Q: A phenylalanine stands out from a helix at this site on a bacterial enoyl-CoA hydratase/isomerase family protein, and an 85-residue minibinder lies against it.

The target is: MEESWGSRQLVHGPACGGGFAFALASDIRIAGDSARMNAAFIRIGLSSCDMGVSYFLPRLVGASIASELMLTGRFIQAQRALAVGLVAEVVPDDQLEAAAQPWVDDLLNASPMGLRMTKEGLNMAIDAGSLEAAMAIENRNQLMTAGSKNFAEGMRAFLEKRKPEYTPE

The starting binder is: SSSMLAIFIDNMLSEAARQSIVDLFLSMFKDSDDDDDIRVKVKARNHDDNRILSIRLTSSDNPTNEEEVESLFRDAFEELDEDSS

The predicted pose of the binder on its target:
């Protein structure tokens, strides 16, 4: 007789794969070439729908791959994680910090306000009910950045063919 | 050995944000049937006055319980803060 999976009691004590946790908390992910990730909660009788996984994972990899990973608890390996957009790069494990540096450099070359408003605007646009709602936020935020000291410095640096020197604002 | 590097913009500067990383990680054990059998190393690097934080997680040969995991992250963040002197 087939047992209902819903009749099992919750086992306390988390067990999960590293890759899913990083999808919830981080902006950019780089994997070592031997990395493996899984939605481990299902393997101990819990739901894989925890910590926002059911919201974010299908938005990262599409509903089909999210279903595969969340329902089965199977590992996804680094190269497939790259292919489906879960990670930005795959490199040898001993090259992770070196691979991260160009990404960090690009972020550091951006205005702090520009970065914050890009991240916030992107997150709001993912859930926006219409293009018009998303653009209302975009337009409002862009007026704020266009009036900033960092925008003036960014324009000046571009015309002078030098790196901009942004303030923390 | 399995390694991942994550980059965070701005939202990892507070104690609450750092605790959220710890809590998220504690929900992630390597594929193990033993709740006390966590095998992880943590290294954090601060880029430009906490604007950009990178965190490397690497699987470890040494088991670590949940209390030790929390201390491991706390120590890594404290070393990061001391290094920026």
């Amino acid at each position: 007789m087939e047992e209902s999976w819903g009749s099992r009691q919750l086992v306390h004590g988390p067990a999960c794969g590293g890759g899913f946790a990083f999808a919830l908390a981080s902006d950019i992910r780089i994997a070592g070439d031997s990395a493996r990730m899984n939605a481990a909660f299902i393997r101990i009788g819990l739901s894989s729908c925890d910590m926002g996984v059911s919201y974010f994972l299908p938005r990262l990899v599409g509903a089909s791959i999210a279903s595969e990973l969340m329902l089965t608890g199977r590992f996804i390996q680094a190269q497939r994680a790259l292919a489906v957009g879960l990670v930005a790069e795959v490199v040898p494990d001993d090259q992770l910090e070196a691979a991260a540096q160009p990404w960090v450099d690009d972020l550091l070359n951006a205005s702090p306000m520009g970065l914050r408003m890009t991240k916030e605007g992107l997150n709001m646009a993912i859930d926006a009910g219409s293009l018009e709602a998303a653009m209302a936020i975009e337009n409002r935020n862009q007026l704020m950045t266009a009036g900033s000291k960092n925008f003036a410095e960014g324009m000046r640096a571009f015309l002078e063919k030098r790196k901009p020197e942004y303030t923390p604002e | 050995s399995s390694s991942m590097l994550a980059i965070f913009i701005d939202n990892m500067l507070s104690e609450a944000a750092r605790q959220s990383i710890v809590d998220l990680f504690l929900s992630m054990f390597k594929d193990s049937d033993d709740d006390d059998d966590i095998r992880v190393k943590v290294k954090a690097r601060n880029h430009d006055d906490n604007r950009i934080l990178s965190i490397r997680l690497t699987s470890s040969d040494n088991p670590t319980n949940e209390e030790e995991v929390e201390s491991l992250f706390r120590d890594a963040f404290e070393e990061l803060d001391e290094d920026s002197s």

How do they meet?

A: The binder's first strand pairs with the target strand around Ile28 and Ile30, while binder Ala6 and Leu57 touch that ring, target Phe22. All structures and outcomes here are computed, not measured.

Q: Verdict on M4T+F29V+D48Q?

A: Predicted to be detrimental. Binder Met4 originally rests against target Ala31, Ala35 and Met37, and binder Asp48 against target Leu108. The variant cannot be placed reliably, so its contacts offer no explanation.

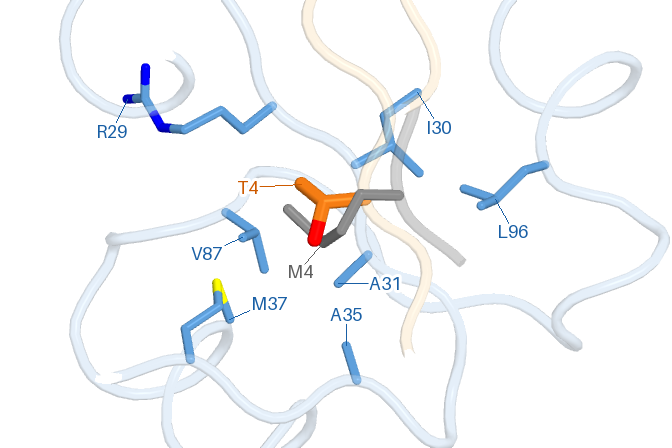
M4T near target Ala31, Ala35 and Met37, with the old side chain gray, the new one orange and target residues blue. Only one of the repeated predictions is pictured each time, with dashes for its possible hydrogen bonds; the text follows the consensus of the predictions, so the two can differ.

Q: What happens to affinity with M4G+L24F+E66R?

A: Predicted affinity holds about steady, and the start remains the running best. Binder Gly4 only grazes the target, and binder Phe24 keeps target Met51 but loses Ala21. The binder shifts, its Lys43 replacing Arg56 in a salt bridge to target Glu97, which may compensate.

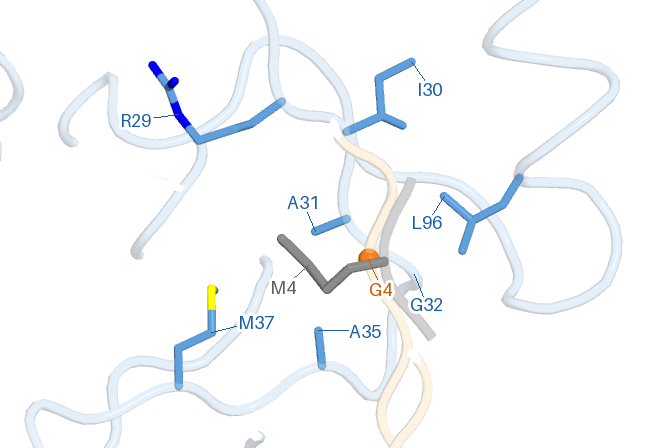
M4G beside target Ala31, Ala35 and Met37.

Q: How would I9W+D48I change engagement?

A: Modelled engagement weakens sharply, with no dependable pose. Binder Ile9 normally sits against target Leu107 and Leu115, its backbone hydrogen-bonding to Asp27 and Lys119. Tryptophan may be too bulky there, though D48I could contribute.

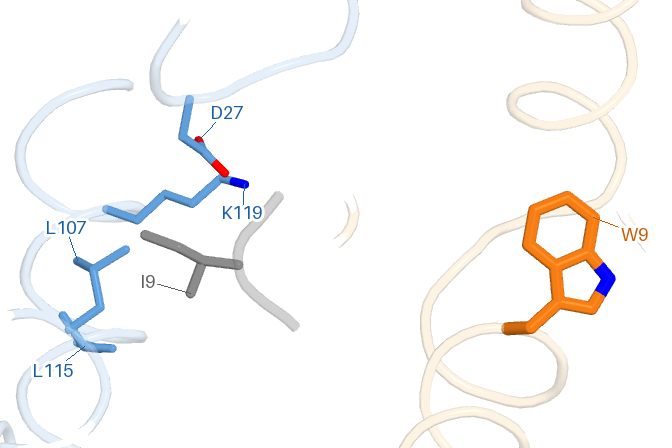
I9W, overlaid on the earlier pose, with target Asp27, Leu107, Leu115 and Lys119.

Q: Would L24T+L26V+N46A improve on the running best?

A: No, a predicted setback. Binder position 24 trades target Ala21 and Met51 for Leu10, while the other two make no lasting contact. The binder moves and its Arg45 loses a hydrogen bond to target Gln101, a possible cost.

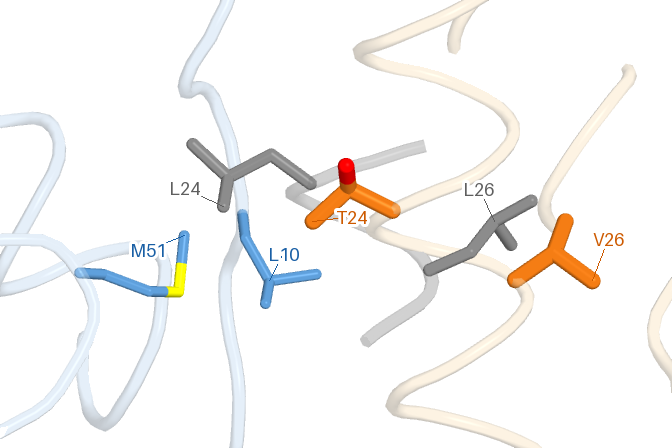
L24T and L26V near target Leu10 and Met51, with the old binder overlaid on the new pose.

Q: Verdict on F25Y+D48G?

A: Strongly beneficial in the prediction, so this becomes the running best. Binder Tyr25 reaches target Phe22, where the phenylalanine had no stable contact. Binder Gly48 gives up target Leu108 and brushes Pro112 and Pro168. As the binder resettles, its Met28 also meets target Phe22 and its Lys41 pairs with target Glu97. Better burial of the ring and a more flexible loop may both help, but neither swap is isolated.

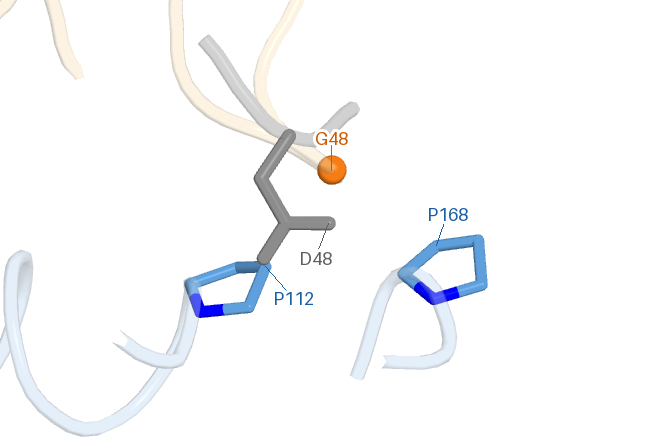
D48G near target Pro112 and Pro168, with the old binder overlaid on the new pose.

Q: What does L5P+L57Q+E70R do to affinity?

A: Predicted affinity falls. Binder Leu5 hydrogen-bonds to the backbone of target Ile30 and nestles against Leu96, Glu97 and Ala100. Proline, which lacks a backbone NH, pairs with target Gly32 instead, suggesting a disturbed strand. Binder Gln57 also loses target Phe22.

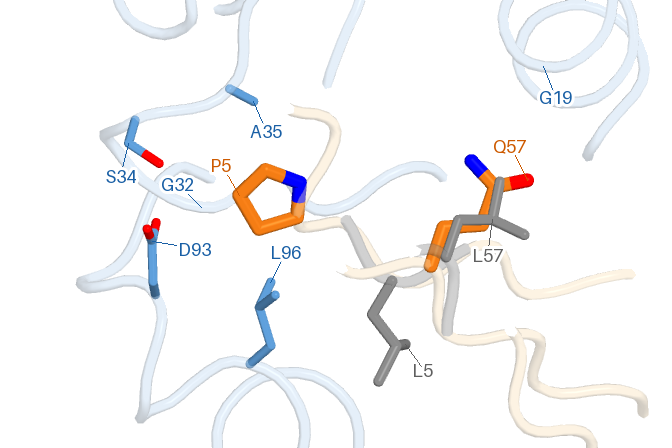
L5P and L57Q near target Gly19, Gly32 and Leu96, with the old binder overlaid on the new pose.

Q: How does L5A+K41R affect engagement?

A: It is predicted to weaken greatly. Binder Arg41 preserves the salt bridge to target Glu97. Binder Ala5 keeps the backbone bond but no longer reaches target Leu96, Glu97 or Ala100, so that lost packing is the likelier cause.

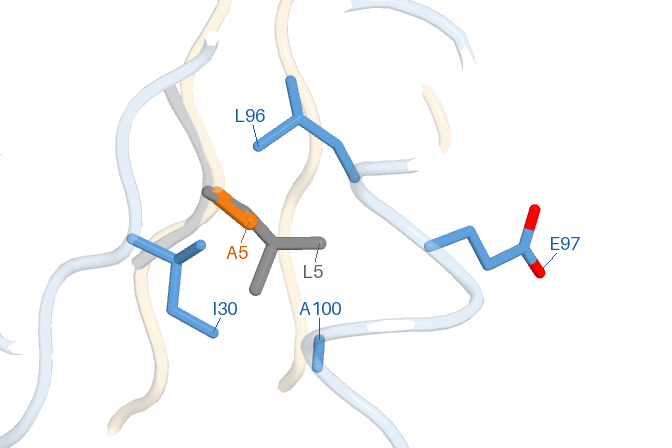
L5A with target Ile30, Leu96, Glu97 and Ala100.

Q: Is S1N+L13S+D23N an improvement?

A: No, a computed step back. Binder Asn1 loses the backbone hydrogen bond Ser1 makes to target Ser34, and binder Asn23 loses a faint touch on target Gln9. Binder position 13 has no stable target contact either way, so any effect there is probably indirect.

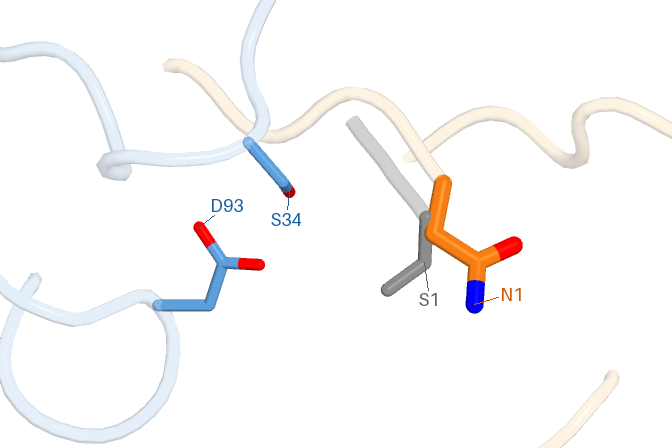
S1N beside target Ser34 and Asp93.

Q: Verdict on K41H+N50E+L57F?

A: Severely detrimental, as modelled, and no trustworthy pose emerges. Three contacts are at stake: binder Lys41's salt bridge to target Glu97, binder Asn50's hydrogen bonds to target Pro112 and Arg116, and binder Leu57's contact with target Phe22. Glutamate cannot donate hydrogen bonds as asparagine does, but the blame cannot be divided.

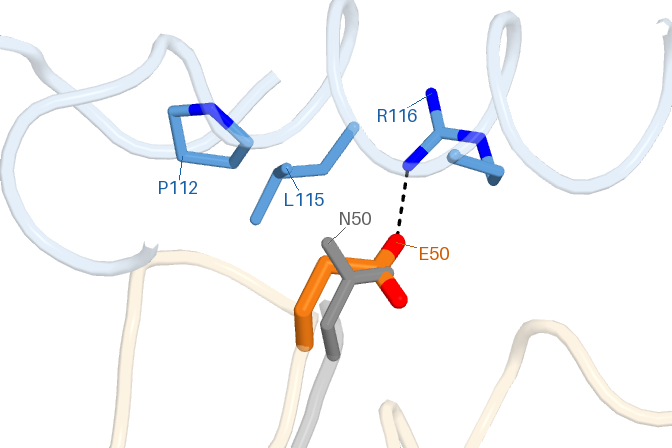
N50E with target Pro112, Leu115 and Arg116.

Q: What happens to affinity with L13E+N46L?

A: It is expected to fall. Binder Asn46 only skims target Leu108, and neither new residue holds a target contact. The binder shifts and loses the bridge from its Lys41 to target Glu97, suggesting an indirect effect.

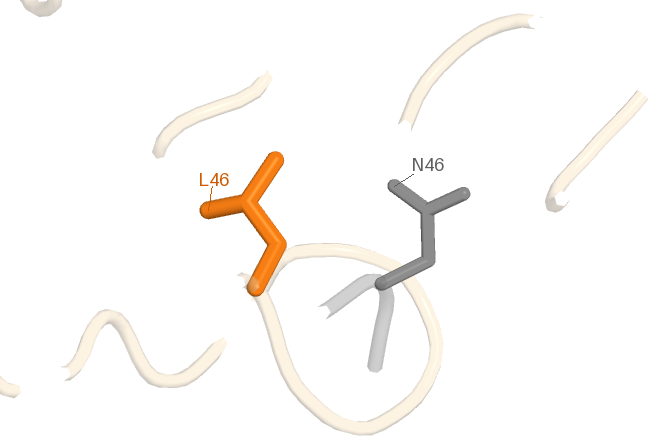
N46L, with the old binder overlaid on the new pose and no target residue close enough to draw.

Q: How would D33E+N46Y+R74Y change engagement?

A: Predicted engagement drops steeply. None of the new side chains settles on the target, so direct contacts explain little. In the shifted pose, binder Tyr25 leaves target Phe22 and binder Phe8 leaves target Ala25, which may matter.

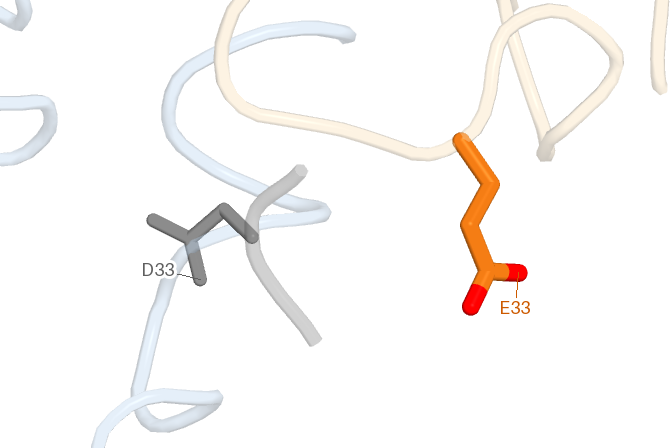
D33E, with the old binder overlaid on the new pose and no target residue within drawing range.

Q: Would S2W+I55M+E70K beat the running best?

A: No, a large predicted setback. Binder Ser2 hydrogen-bonds to the backbone of target Arg36, whereas tryptophan merely grazes target Ala35. Binder Met55 retains target Phe22. The binder also moves, losing contacts with target Arg29, Val104 and Arg116, so the damage may be spread out.

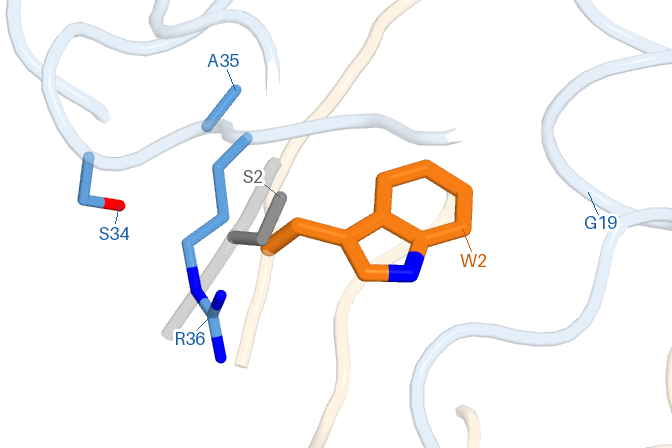
S2W near target Ser34, Ala35 and Arg36.

Q: Verdict on M4A+L24H+L57K?

A: Highly detrimental by prediction. Binder Ala4 loses methionine's hold on target Arg29, Ala31 and Met37, binder His24 just brushes target Ala21, and binder Lys57 leaves target Phe22. Since an earlier variant tolerates glycine at binder position 4, putting a charge in place of Leu57 is a plausible suspect.

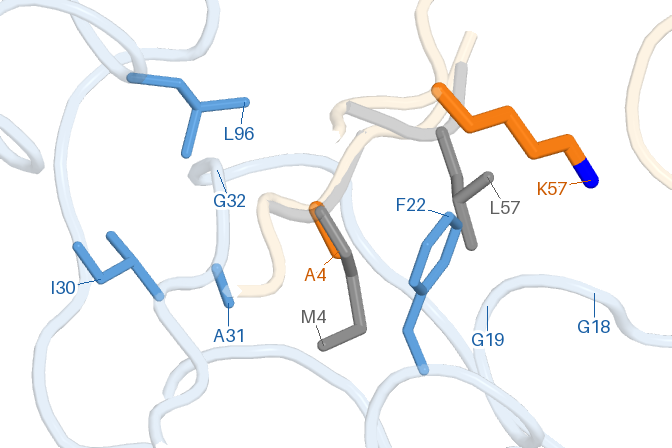
M4A and L57K near target Phe22, Ile30 and Ala31.

Q: What does A6L+R45H+D75E do to affinity?

A: Predicted affinity rises, and all three swaps join the running best. Binder Ala6 hardly reaches the target, while leucine fits against target Phe22, Ala23 and Arg29. Binder His45 keeps target Leu108 and adds Val104, and binder Glu75 makes no lasting contact. With binder Ile21 also meeting target Phe22 in the shifted pose, fuller nonpolar packing is a reasonable explanation.

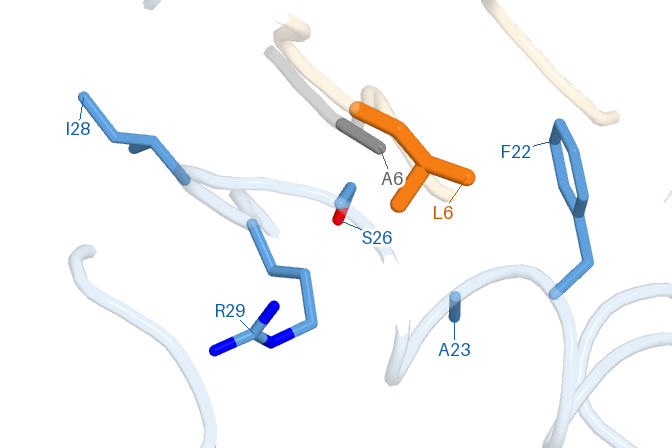
A6L with target Phe22, Ala23 and Arg29.

Q: How does M12G+M28Q+H47K affect engagement?

A: Modelled engagement strengthens, making this the running best. Binder Gln28 stays against target Gly18 and adds a hydrogen bond to the backbone of Gly19. Binder Lys47 keeps target Leu108 and hydrogen-bonds to Asn109. These bonds may outweigh binder Gly12's loss of contact with target Arg116 and Glu120.

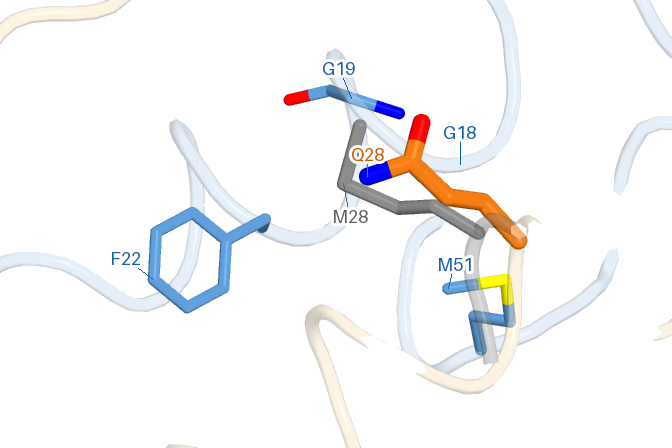
M28Q near target Gly18, Gly19 and Phe22.

Q: Would I9L+Y25F+R56T be an improvement?

A: No, a predicted setback. Binder Leu9 loses all of isoleucine's stable contacts, and binder Thr56 cannot keep arginine's salt bridge to target Glu97 or hydrogen bond to Asp93. Binder Phe25 still meets target Phe22. The first strand's pairing slips too, perhaps because leucine favors strands less than isoleucine does.

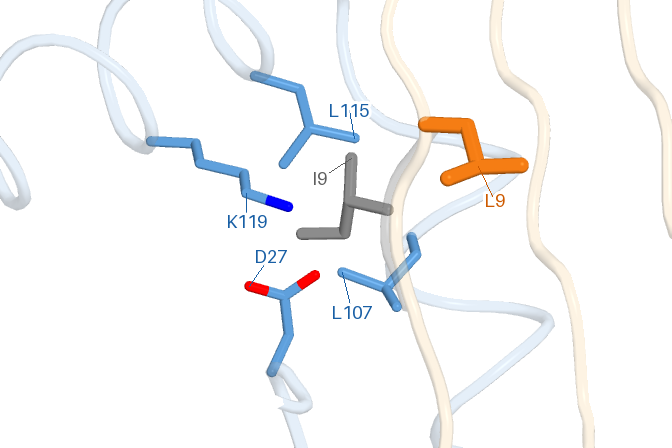
I9L with target Asp27, Leu107, Leu115 and Lys119.

Q: Verdict on L5V+I38Y?

A: Predicted to be roughly neutral, so the running best stands. Binder Val5 keeps the backbone bond plus target Leu96 and Ala100, suggesting it has enough bulk where alanine does not. Binder position 38 trades target Gly13 and Pro14 for Gly19.

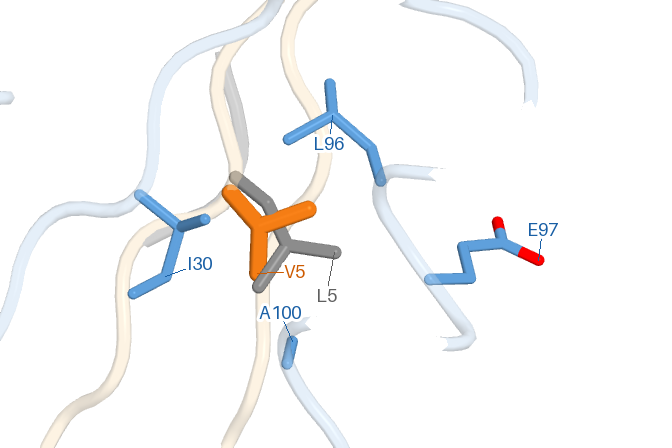
L5V with target Ile30, Leu96, Glu97 and Ala100.

Q: Which design comes out best overall?

A: The one carrying A6L+M12G+F25Y+M28Q+R45H+H47K+D48G+D75E, predicted to bind far better than the start, with a confidently modelled interface.

Its sequence is: SSSMLLIFIDNGLSEAARQSIVDLYLSQFKDSDDDDDIRVKVKAHNKGDNRILSIRLTSSDNPTNEEEVESLFREAFEELDEDSS

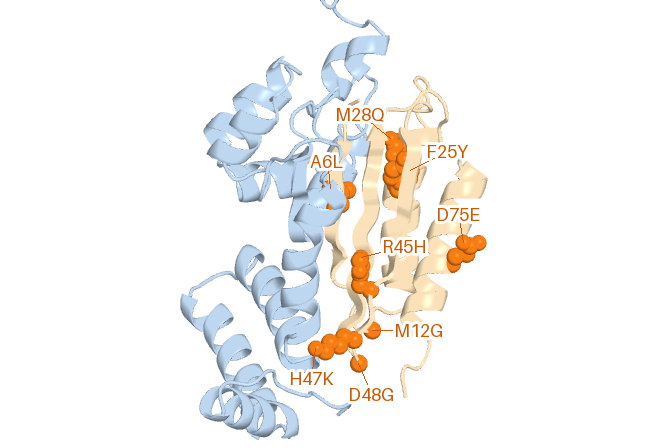
The final complex, with the target pale blue, the binder pale orange and side chains that differ from the start as orange spheres.

Q: What does this target want from a binder?

A: The predictions favor a strand paired with the target's backbone through binder positions 3, 5, 7 and 9, with leucine or valine at 5 and isoleucine at 9. They favor surrounding target Phe22 with aliphatic and aromatic side chains, here binder Leu6, Phe8, Ile21, Leu24, Tyr25 and Ile55, and covering target Val104 and Leu108 with binder His45 and Ile52. At the rim they favor hydrogen-bond donors at binder positions 28, 47 and 50, and a positive charge such as binder Arg56 facing target Glu97.

The predictions count against variants with proline or alanine at binder position 5, tryptophan at 2 or 9, or any of the tested replacements for Asn46 or Leu57. Every variant combines swaps, so these preferences are inferences.